A binder for Glucose-1-phosphate thymidylyltransferase, worked through swap by swap

The target is Glucose-1-phosphate thymidylyltransferase from Halobacteria, an enzyme that joins a sugar phosphate to a nucleotide to make an activated sugar. The sequence used here may be only one domain of it.

Target sequence: MDAIIPAAGRGTRLGELTDDRPKGLVDVAGKPLLAYALDTAVEAGVDELIVIIGYEGAQIVEQFGDAYRDVPITYVHQREQLGLGHAVLQARHAVDGTFLLVNGDNVFVDGVTPALEAVRAEGVDGVLGVEEVSREVARTTGVIETEEGAITGIVEKPDDPPSQLVTTGCYVLPEETFHACALVQPSAEGEYQLSEAVGLLCRAGFDFETVELGPRVNVNEPGDIEQAAKLVCGIG

The binder is a small helical protein of 73 residues.

Starting binder sequence: QERNERKVERFLRILEEYLKENGGEDALTIENLEYFLTVFKKFQEEYEDEKVKEYKERFEKLLEEKKEEEEKQ

Here is the predicted structure of the unmutated complex.
């Protein structure tokens, strides 16, 4: 199984930390942010890392080279930052079959192995890594939507969340996800959203399940760096 | 052979749901039609499927018509 690791973003909310470096090279507890996602994928047992680069992407290639912990890296460019669905689509020629997706700006303290175990054990087409959050947090991210117990999609930043289960930046996805990514229309902000592609697959009869993952941090702002550092250093 | 049949069937589910949600075949954009035709061509290289053949012929005609309409503007 291959892993896709989106890492093309500028990270403008990190301010000066990303003025001349990509978000993935911002330091978290003495280690590049992207390295946490790479470790997560390697420890889940993937055979290849497909790293999606963009803003200052040459620095990522220089830092990590052609392998990470003996797992080969293929770099794929996202030349315009048009959303996660667009980023994933760029990797379509590098991936064959079901794949792991781990966002390069997420730190999963307990890893993501349960997601791979679920797809293997349940015989489903895909798995959505989720966590349960407050309603206030649910309004800020992708929220799982169901009808009669079946997953119908992911709703981005809803004013009235349909549930309190939210996406975590970890997915196990069927190869047909690339078809769905090629078909979705851009959001009002001009972004091609993976959530819309997953929704199309769900409604097209692809079987998805959710798996709750352990603690994670989505690193977007300087305070998230401190939070992630506390979690990875074991500050209970 | 069976892997190719499964890939065709799964793609056709996506296509049919997309059509249902987006106003049917006549609402397809040039970009949609070019993408679908690329996929149909790839499938036909390894496996003959009657539904794929029917869609391909119909979409080739639709693409030609939409390109002609665009040229009149």
């Amino acid at each position: 199984m291959d892993a896709i690791i989106p890492a093309a973003g500028r990270g403008t909310r990190l301010g000066e930390l990303t003025d001349d470096r990509p978000k993935g090279l911002v330091d978290v507890a003495g280690k590049p942010l992207l390295a946490y996602a790479l470790d997560t994928a390697v420890e889940a047992g993937v055979d290849e890392l497909i790293v999606i680069i963009g803003y200052e992407g040459a620095q990522i290639v220089e830092q990590f080279g052609d392998a990470y912990r003996d797992v080969p890296i293929t770099y794929v460019h996202q030349r315009e930052q048009l959303g996660l669905g667009h980023a994933v689509l760029q990797a379509r020629h590098a991936v064959d079959g079901t794949f792991l997706l781990v966002n390069g700006d997420n730190v999963f303290v307990d890893g993501v192995t349960p997601a791979l175990e679920a797809v293997r054990a349940e015989g489903v087409d895909g798995v959505l890594g989720v966590e349960e959050v407050s309603r206030e947090v649910a309004r800020t991210t992708g929220v799982i939507e169901t009808e009669e117990g079946a997953i119908t999609g992911i709703v981005e930043k809803p004013d009235d969340p349909p549930s309190q289960l939210v996406t975590t930046g970890c997915y196990v996805l069927p190869e047909e996800t690339f078809h769905a990514c090629a078909l979705v229309q851009p959001s009002a902000e001009g972004e091609y959203q993976l959530s819309e592609a997953v929704g199309l697959l769900c409604r097209a009869g692809f079987d998805f399940e959710t798996v709750e993952l352990g603690p994670r941090v989505n690193v977007n702002e300087p305070g998230d760096i401190e939070q992630a550092a506390k979690l990875v250093c074991g500050i209970g | 052979q069976e892997r190719n049949e499964r890939k065709v069937e799964r793609f056709l589910r996506i296509l049919e749901e997309y059509l249902k949600e987006n106003g049917g075949e006549d609402a397809l954009t040039i970009e949609n039609l070019e993408y679908f035709l690329t996929v149909f061509k790839k499938f036909q290289e390894e496996y003959e499927d009657e539904k794929v053949k029917e869609y391909k012929e119909r979409f080739e005609k639709l693409l030609e018509e939409k390109k002609e309409e665009e040229e009149k503007q």

Both the structures and the changes in binding described below are computed; nobody has measured them.

The starting design lays two helices against the target. On the first, the binder's Lys7 and Arg10 form salt bridges with the target's acidic residues: Lys7 with Asp96 and Glu175, Arg10 with Asp125 and Glu176. Further along, Ile14 sits among Leu200, Leu201 and Phe206 of the target, Tyr18 rests on its Leu183, and Glu21 pairs with its Arg203. Between them, Glu17 lies against Leu200, Arg203 and Ala204. The second helix brings Tyr35, Phe36 and Val39 to the target's His179, Ala182 and Leu183. Each round below changes one or two residues of the best design so far, and a swap is kept only if the result is predicted to bind better.

I'm tempted to drop Y18W from the panel. Would that mean missing a better binder? Yes, keep it; it is predicted to bind better, and it becomes the best design so far. The old Tyr18 touches only the target's Leu183. Trp18 keeps that contact, reaches Leu200 as well, and hydrogen-bonds to the backbone of Leu183. A likely reason is that the larger aromatic side chain covers more of this greasy patch.

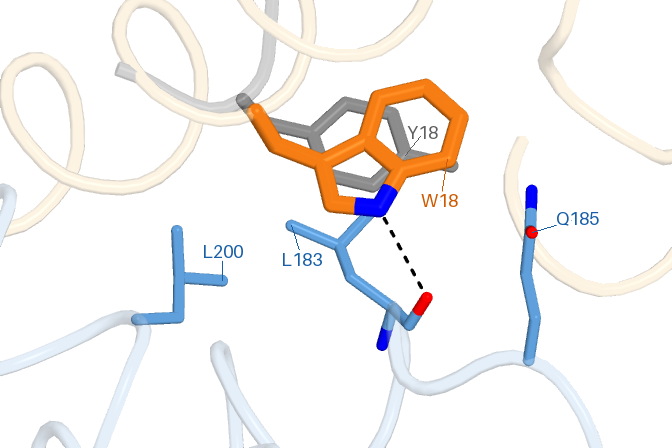
Close-up of Y18W, with the old side chain in gray, the new one in orange and the target's Leu183, Gln185 and Leu200 in blue. Here and below, any dashes link polar atoms that lie close in one sampled model; some don't hold up in repeat predictions, and the text doesn't count them.

True or false: relative to the best design so far, R10L + L15V would favor binding to the target. False; it is predicted to disfavor binding, so both swaps are discarded. Arg10 bridges the target's Asp125 and Glu176, while Leu10 keeps only the packing against Glu176 and Phe206. Residue 15 has little to lose, since Leu15 only grazes Leu183 and Val15 makes no lasting contact. The missing charge pairs probably matter, though the two swaps came together and the blame can't be divided with certainty.

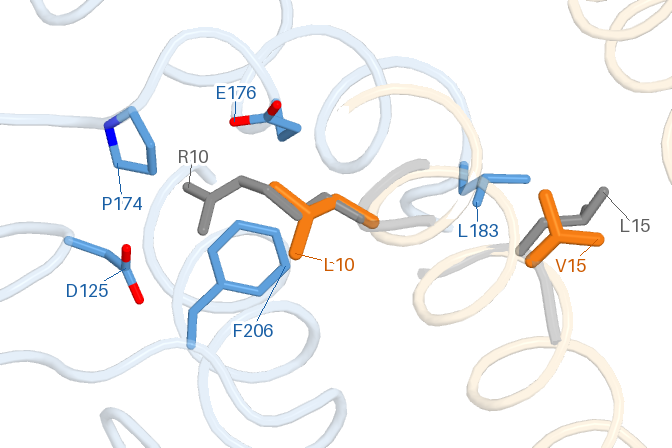
Close-up of R10L, with the target's Asp125, Pro174, Glu176, Leu183 and Phe206.

Please excuse the basic question, but what does W18I do to affinity for the target? By prediction, it leaves it about the same, so Trp18 stays. Ile18 gives up the hydrogen bond to the backbone of Leu183 but still packs against the target's Leu183 and Leu200. That suggests the greasy contact counts for more here than the hydrogen bond does.

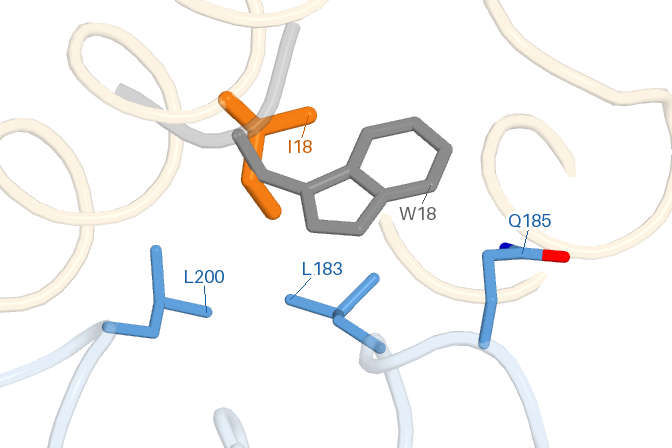
Close-up of W18I, with the target's Leu183, Gln185 and Leu200.

I'm tempted to drop R10I + E21Q. Would that mean missing a better binder? No, drop it; binding is predicted to decline, and the best design so far is unchanged. Ile10 still lies against the target's Glu176 and Phe206 but has no charge to offer Asp125 or Glu176. Gln21 stays beside the target's Arg203, with a hydrogen bond where Glu21 had a salt bridge. Both swaps remove a charge that faced its opposite, which plausibly explains the loss, but this round can't say which matters more.

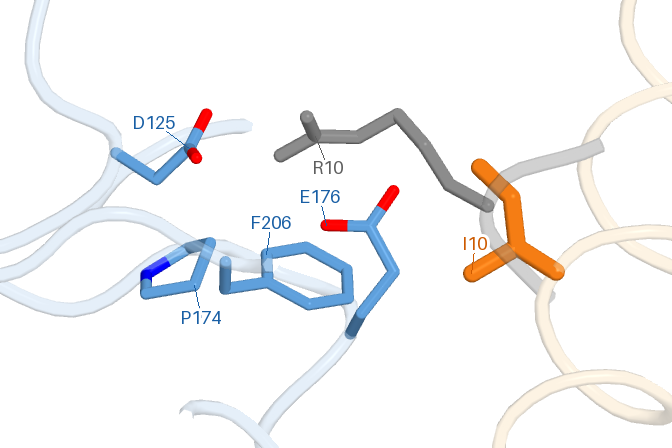
Close-up of R10I, with the target's Asp125, Pro174, Glu176 and Phe206.

True or false: relative to the best design so far, E17Q would favor binding to the target. False; binding is predicted to be nearly unaffected, and Glu17 stays. Gln17 is almost the same size as Glu17 and rests on the same target residues, Leu200, Arg203 and Ala204. Glu17 is near Arg203 but shows no salt bridge with it, so losing the charge seems to cost little.

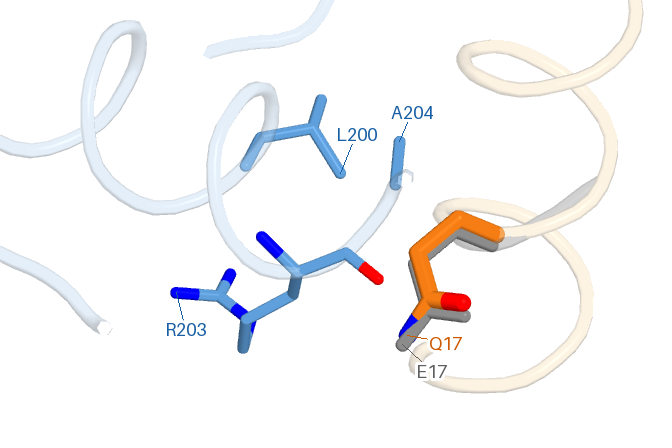
Close-up of E17Q, with the target's Leu200, Arg203 and Ala204.

What does R10E + Y35F do to affinity for the target, if the question isn't too basic? It is predicted to reduce it by a large margin, and neither swap is kept. Arg10 had faced the target's Asp125 and Glu176; Glu10 instead lies against Arg203. Tyr35 had packed on Arg92, His179 and Ala182 and hydrogen-bonded to His179, through both its side chain and its backbone. Phe35 has no hydroxyl and makes no such bonds. The whole binder also settles differently on the target, so the damage can't be assigned to one swap, though putting a negative charge beside an acidic patch is a plausible part of it.

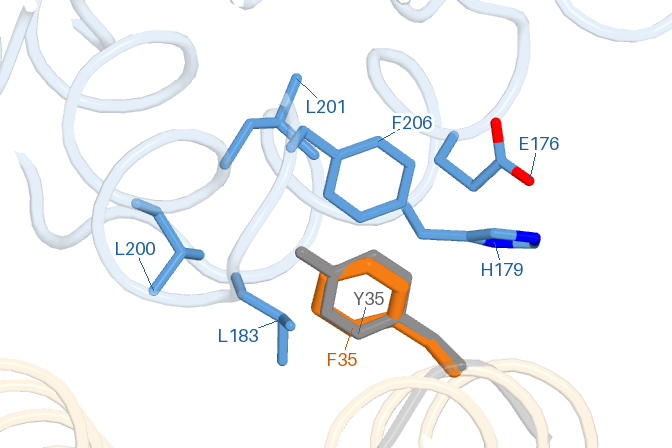
Close-up of Y35F, the old binder laid onto the new pose, with the target's Glu176, His179, Leu183, Leu200, Leu201 and Phe206.

Suppose I drop K7Y + R13E from the panel. Do I miss a better binder? No, drop it; the prediction is weaker binding, and the best design so far stands. Lys7 forms a salt bridge with the target's Glu175, which Tyr7 replaces with a hydrogen bond and some packing. Arg13 hydrogen-bonds to the backbone of Ala204, whereas Glu13 hardly meets that residue. Two positive charges are gone from a helix that faces several acidic target residues, a likely handicap, but the round doesn't separate the two positions.

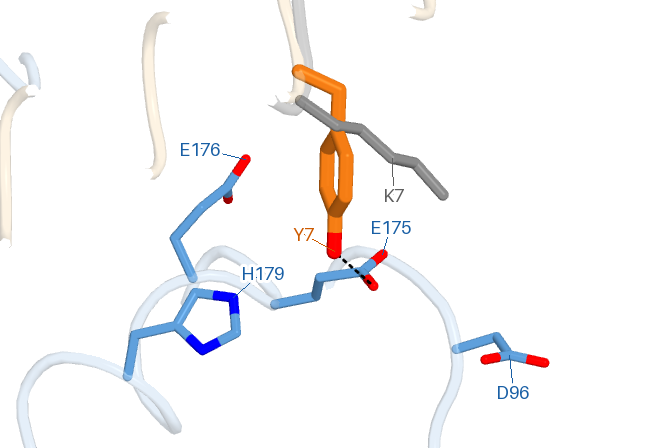
Close-up of K7Y, with the target's Asp96, Glu175, Glu176 and His179.

True or false: R13Y + E21P would favor binding, relative to the best design so far. False; it is predicted to disfavor it, and both swaps are set aside. Tyr13 packs on the target's Ala204 but lacks Arg13's hydrogen bond to the backbone there. Pro21 loses touch with the target altogether, giving up Glu21's salt bridge with Arg203. Proline also fits poorly inside a helix, which may add to the harm, though the share due to each swap is unknown.

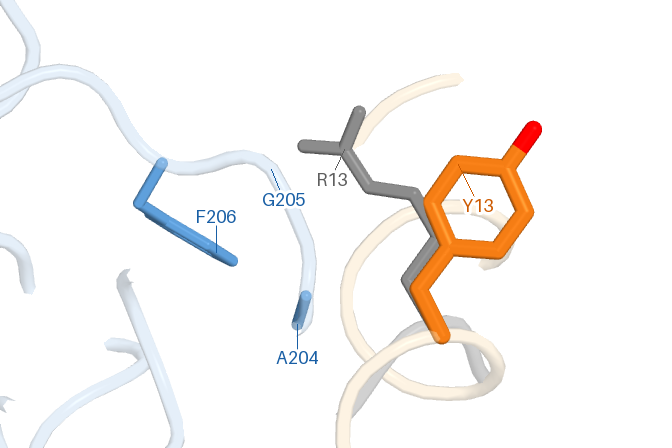
Close-up of R13Y, with the target's Ala204, Gly205 and Phe206.

A basic question again, but what does R6Y do to affinity for the target? It is predicted to leave it about where it was, so Arg6 remains. Neither Arg6 nor Tyr6 does more than brush the target's Asp125. Arg13 picks up a hydrogen bond to the backbone of Gly205, with no clear benefit. A position with so little contact probably has little influence.

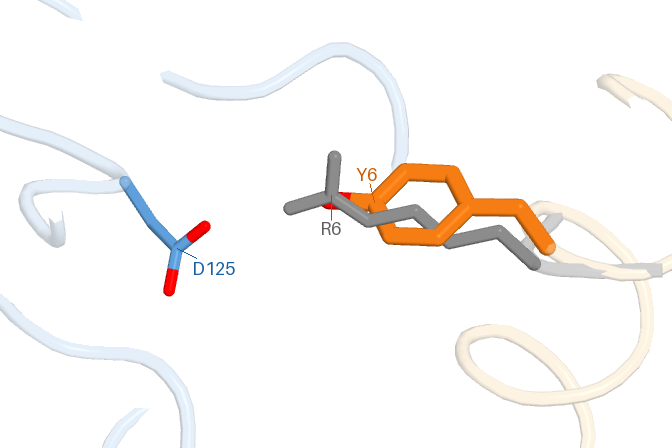
Close-up of R6Y, with the target's Asp125.

I'm inclined to leave out E17M + W18R. Would a better binder be lost? No, leave it out; binding is predicted to fall, and Glu17 and Trp18 both stay. Met17 touches the same target residues as Glu17: Leu200, Arg203 and Ala204. Arg18 keeps the hydrogen bond to the backbone of Leu183 and some packing there, but loses Leu200. A charged side chain is a poor match for this greasy patch, which makes W18R the likelier culprit, though E17M wasn't tried alone.

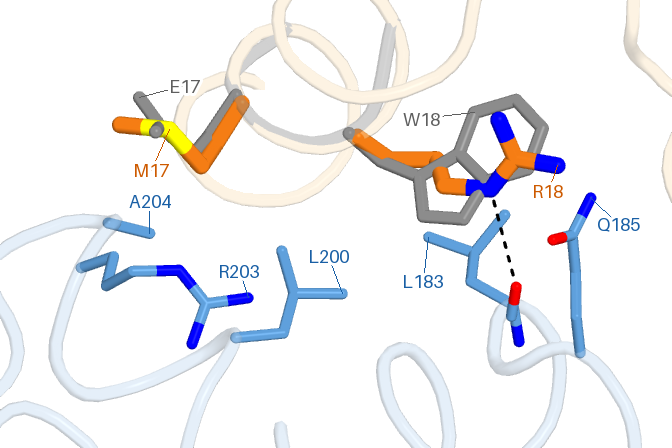
Close-up of E17M + W18R, with the target's Leu183, Gln185, Leu200, Arg203 and Ala204.

True or false: relative to the best design so far, E17T would favor binding to the target. False; the predicted binding is about the same, and Glu17 is kept. Thr17 is smaller and uncharged, yet it still rests against the target's Leu200, Arg203 and Ala204. As with glutamine here, the contacts survive the change, which suggests that this position isn't demanding.

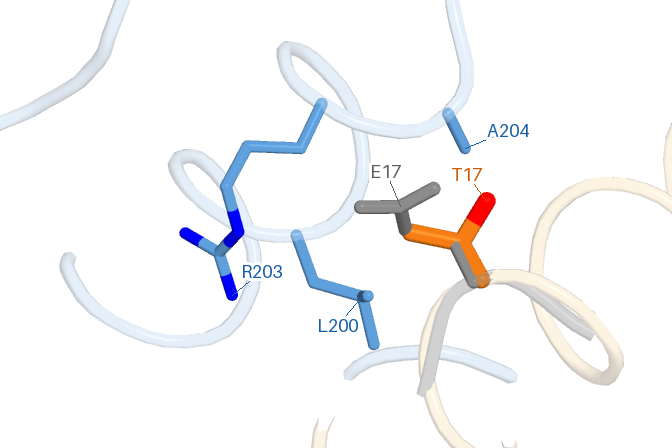
Close-up of E17T, with the target's Leu200, Arg203 and Ala204.

What, to ask it plainly, does F11M + N32Q do to affinity for the target? It is predicted to raise it, so both swaps are carried forward in a new best design so far. Met11 packs on the target's His179 just as Phe11 did. Asn32 hydrogen-bonds to the backbone of Ala182; Gln32 does the same, adds the backbone of Leu183, and packs on Leu183 too. Glutamine's longer side chain may explain that extra reach, but the swaps were never tried apart, so the gain belongs to the pair.

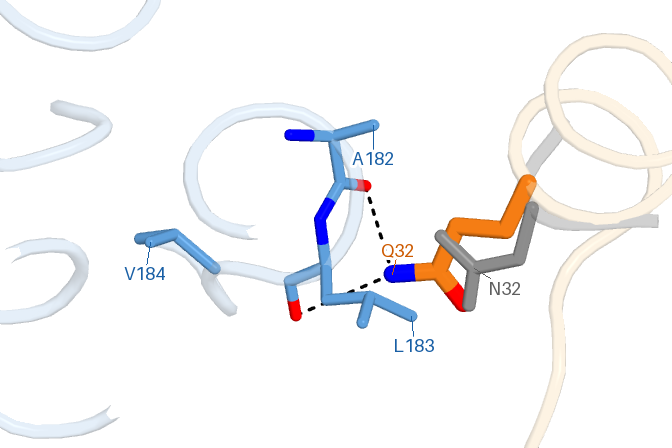
Close-up of N32Q, with the target's Ala182, Leu183 and Val184.

I'm tempted to drop E17Q + W18F from the panel. Would that mean missing a better binder? No, it is predicted to bind about the same, and the best design so far carries on unchanged. Gln17 keeps all of Glu17's contacts. Phe18 lacks Trp18's hydrogen bond to the backbone of Leu183 but still packs on the target's Leu183 and Leu200. This fits the earlier result with isoleucine: a nonpolar side chain touching both leucines seems to be enough.

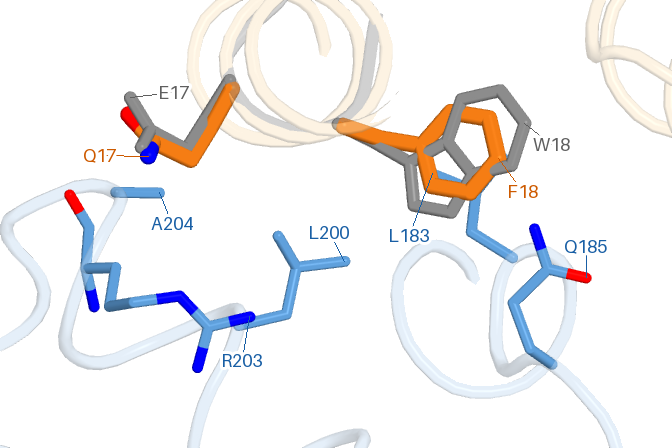
Close-up of E17Q + W18F, with the target's Leu183, Gln185, Leu200, Arg203 and Ala204.

True or false: relative to the best design so far, R3L would favor binding to the target. False; binding is predicted to be roughly unaffected, and Arg3 stays. Arg3 forms a salt bridge with the target's Asp96, while Leu3 has no steady contact with the target at all. That charge pair appears to contribute little, perhaps because Lys7 also bridges Asp96.

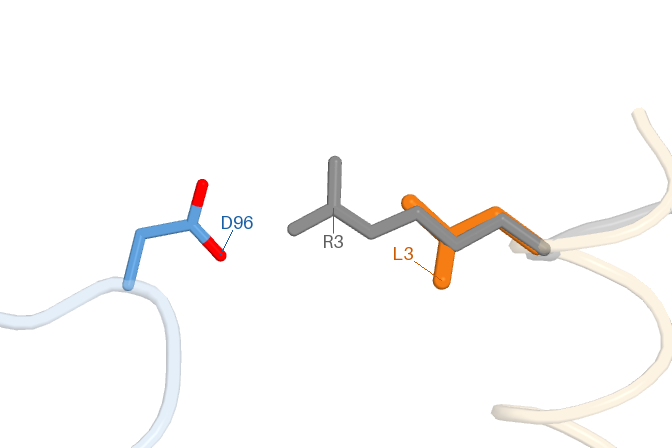
Close-up of R3L, with the target's Asp96.

Please forgive another simple question: what does I14Q + F36Y do to affinity for the target? The prediction is a large reduction, and both swaps are rejected. Ile14 sits among the target's Glu176, His179, Ala180, Leu200, Leu201 and Phe206, and Phe36 packs on His179 and Leu183. With Gln14 and Tyr36 the model finds no bound arrangement it can trust, so there are no new contacts to compare. Putting polar groups into such a greasy setting is a reasonable suspect, but the two positions can't be told apart.

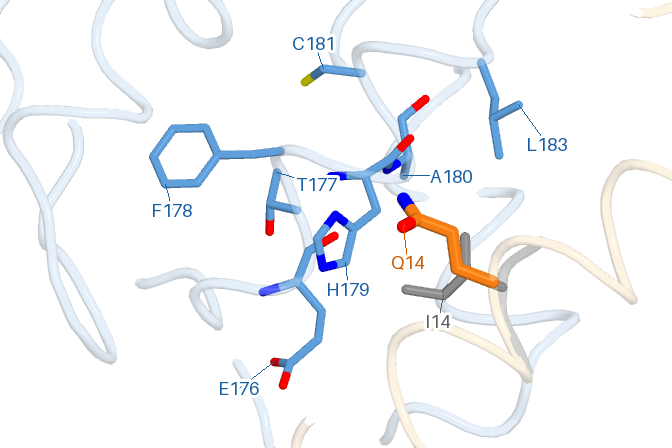
Close-up of I14Q, the variant laid onto the earlier design's pose, with the target's Glu176, Thr177, Phe178, His179, Ala180, Cys181 and Leu183.

Should M11N + Y35V be dropped, or would that mean missing a better binder? Drop it; binding is predicted to decline sharply, and Met11 and Tyr35 stay. Asn11 exchanges packing on the target's His179 for a hydrogen bond to it. Val35 keeps only Ala182, losing Leu89, Arg92 and His179 along with both hydrogen bonds to His179. Salt bridges from Arg3 and Lys7 to Asp96 vanish as well. Valine is too small to replace tyrosine's broad contact, a likely part of the loss, though Asn11 may share in it.

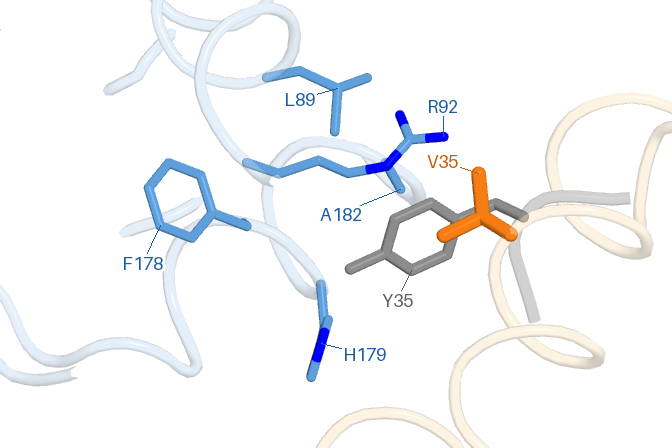
Close-up of Y35V, with the target's Leu89, Arg92, Phe178, His179 and Ala182.

True or false: relative to the best design so far, R10K would favor binding to the target. False; binding is predicted to be about the same, and Arg10 stays. Lys10 keeps the salt bridge with the target's Asp125 and the packing on Glu176 and Phe206, losing only the salt bridge with Glu176. Keeping the positive charge seems to be what counts, since the uncharged and negative replacements here all came in rounds that did worse.

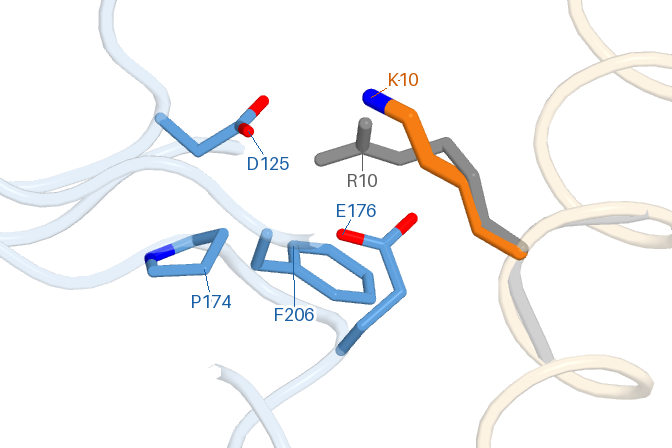
Close-up of R10K, with the target's Asp125, Pro174, Glu176 and Phe206.

The best design overall is the starting binder with Y18W + F11M + N32Q, and it is predicted to bind better than the start.

Final binder sequence: QERNERKVERMLRILEEWLKENGGEDALTIEQLEYFLTVFKKFQEEYEDEKVKEYKERFEKLLEEKKEEEEKQ

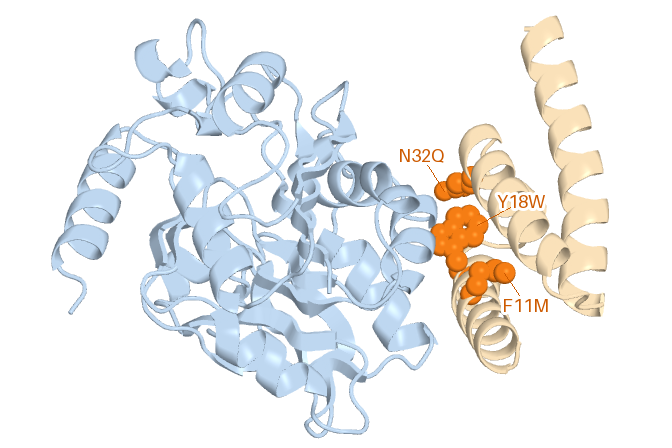
The whole final complex, with the target in pale blue, the binder in pale orange, and the side chains that differ from the start as orange spheres.

What does this target want from a binder? The predictions favor a first helix with a positive charge at residue 10, facing the target's Asp125 and Glu176; arginine and lysine serve about equally well. At residue 18 they favor a nonpolar side chain that touches both Leu183 and Leu200: tryptophan, phenylalanine and isoleucine come out alike, tyrosine does less well, and arginine appears only in a weaker pair. Between these, Ile14 fills a greasy pocket, and a polar residue there looks risky. On the second helix, Tyr35 offers both an aromatic face and hydrogen bonds to His179, and both rounds that replaced it did far worse, each alongside another swap. Phe36 is best left nonpolar, with the same caution.

Other positions are less certain. Met11 and Gln32 are favored as a pair. Lys7, Arg13 and Glu21 seem worth keeping for their charge or hydrogen bonds, but they were changed only in company. Residues 3, 6 and 17 tolerate the single swaps tried, so they are poor places to look for large gains. Above all, the predictions advise against putting negative charge opposite the target's acidic patch, or charge against its leucines.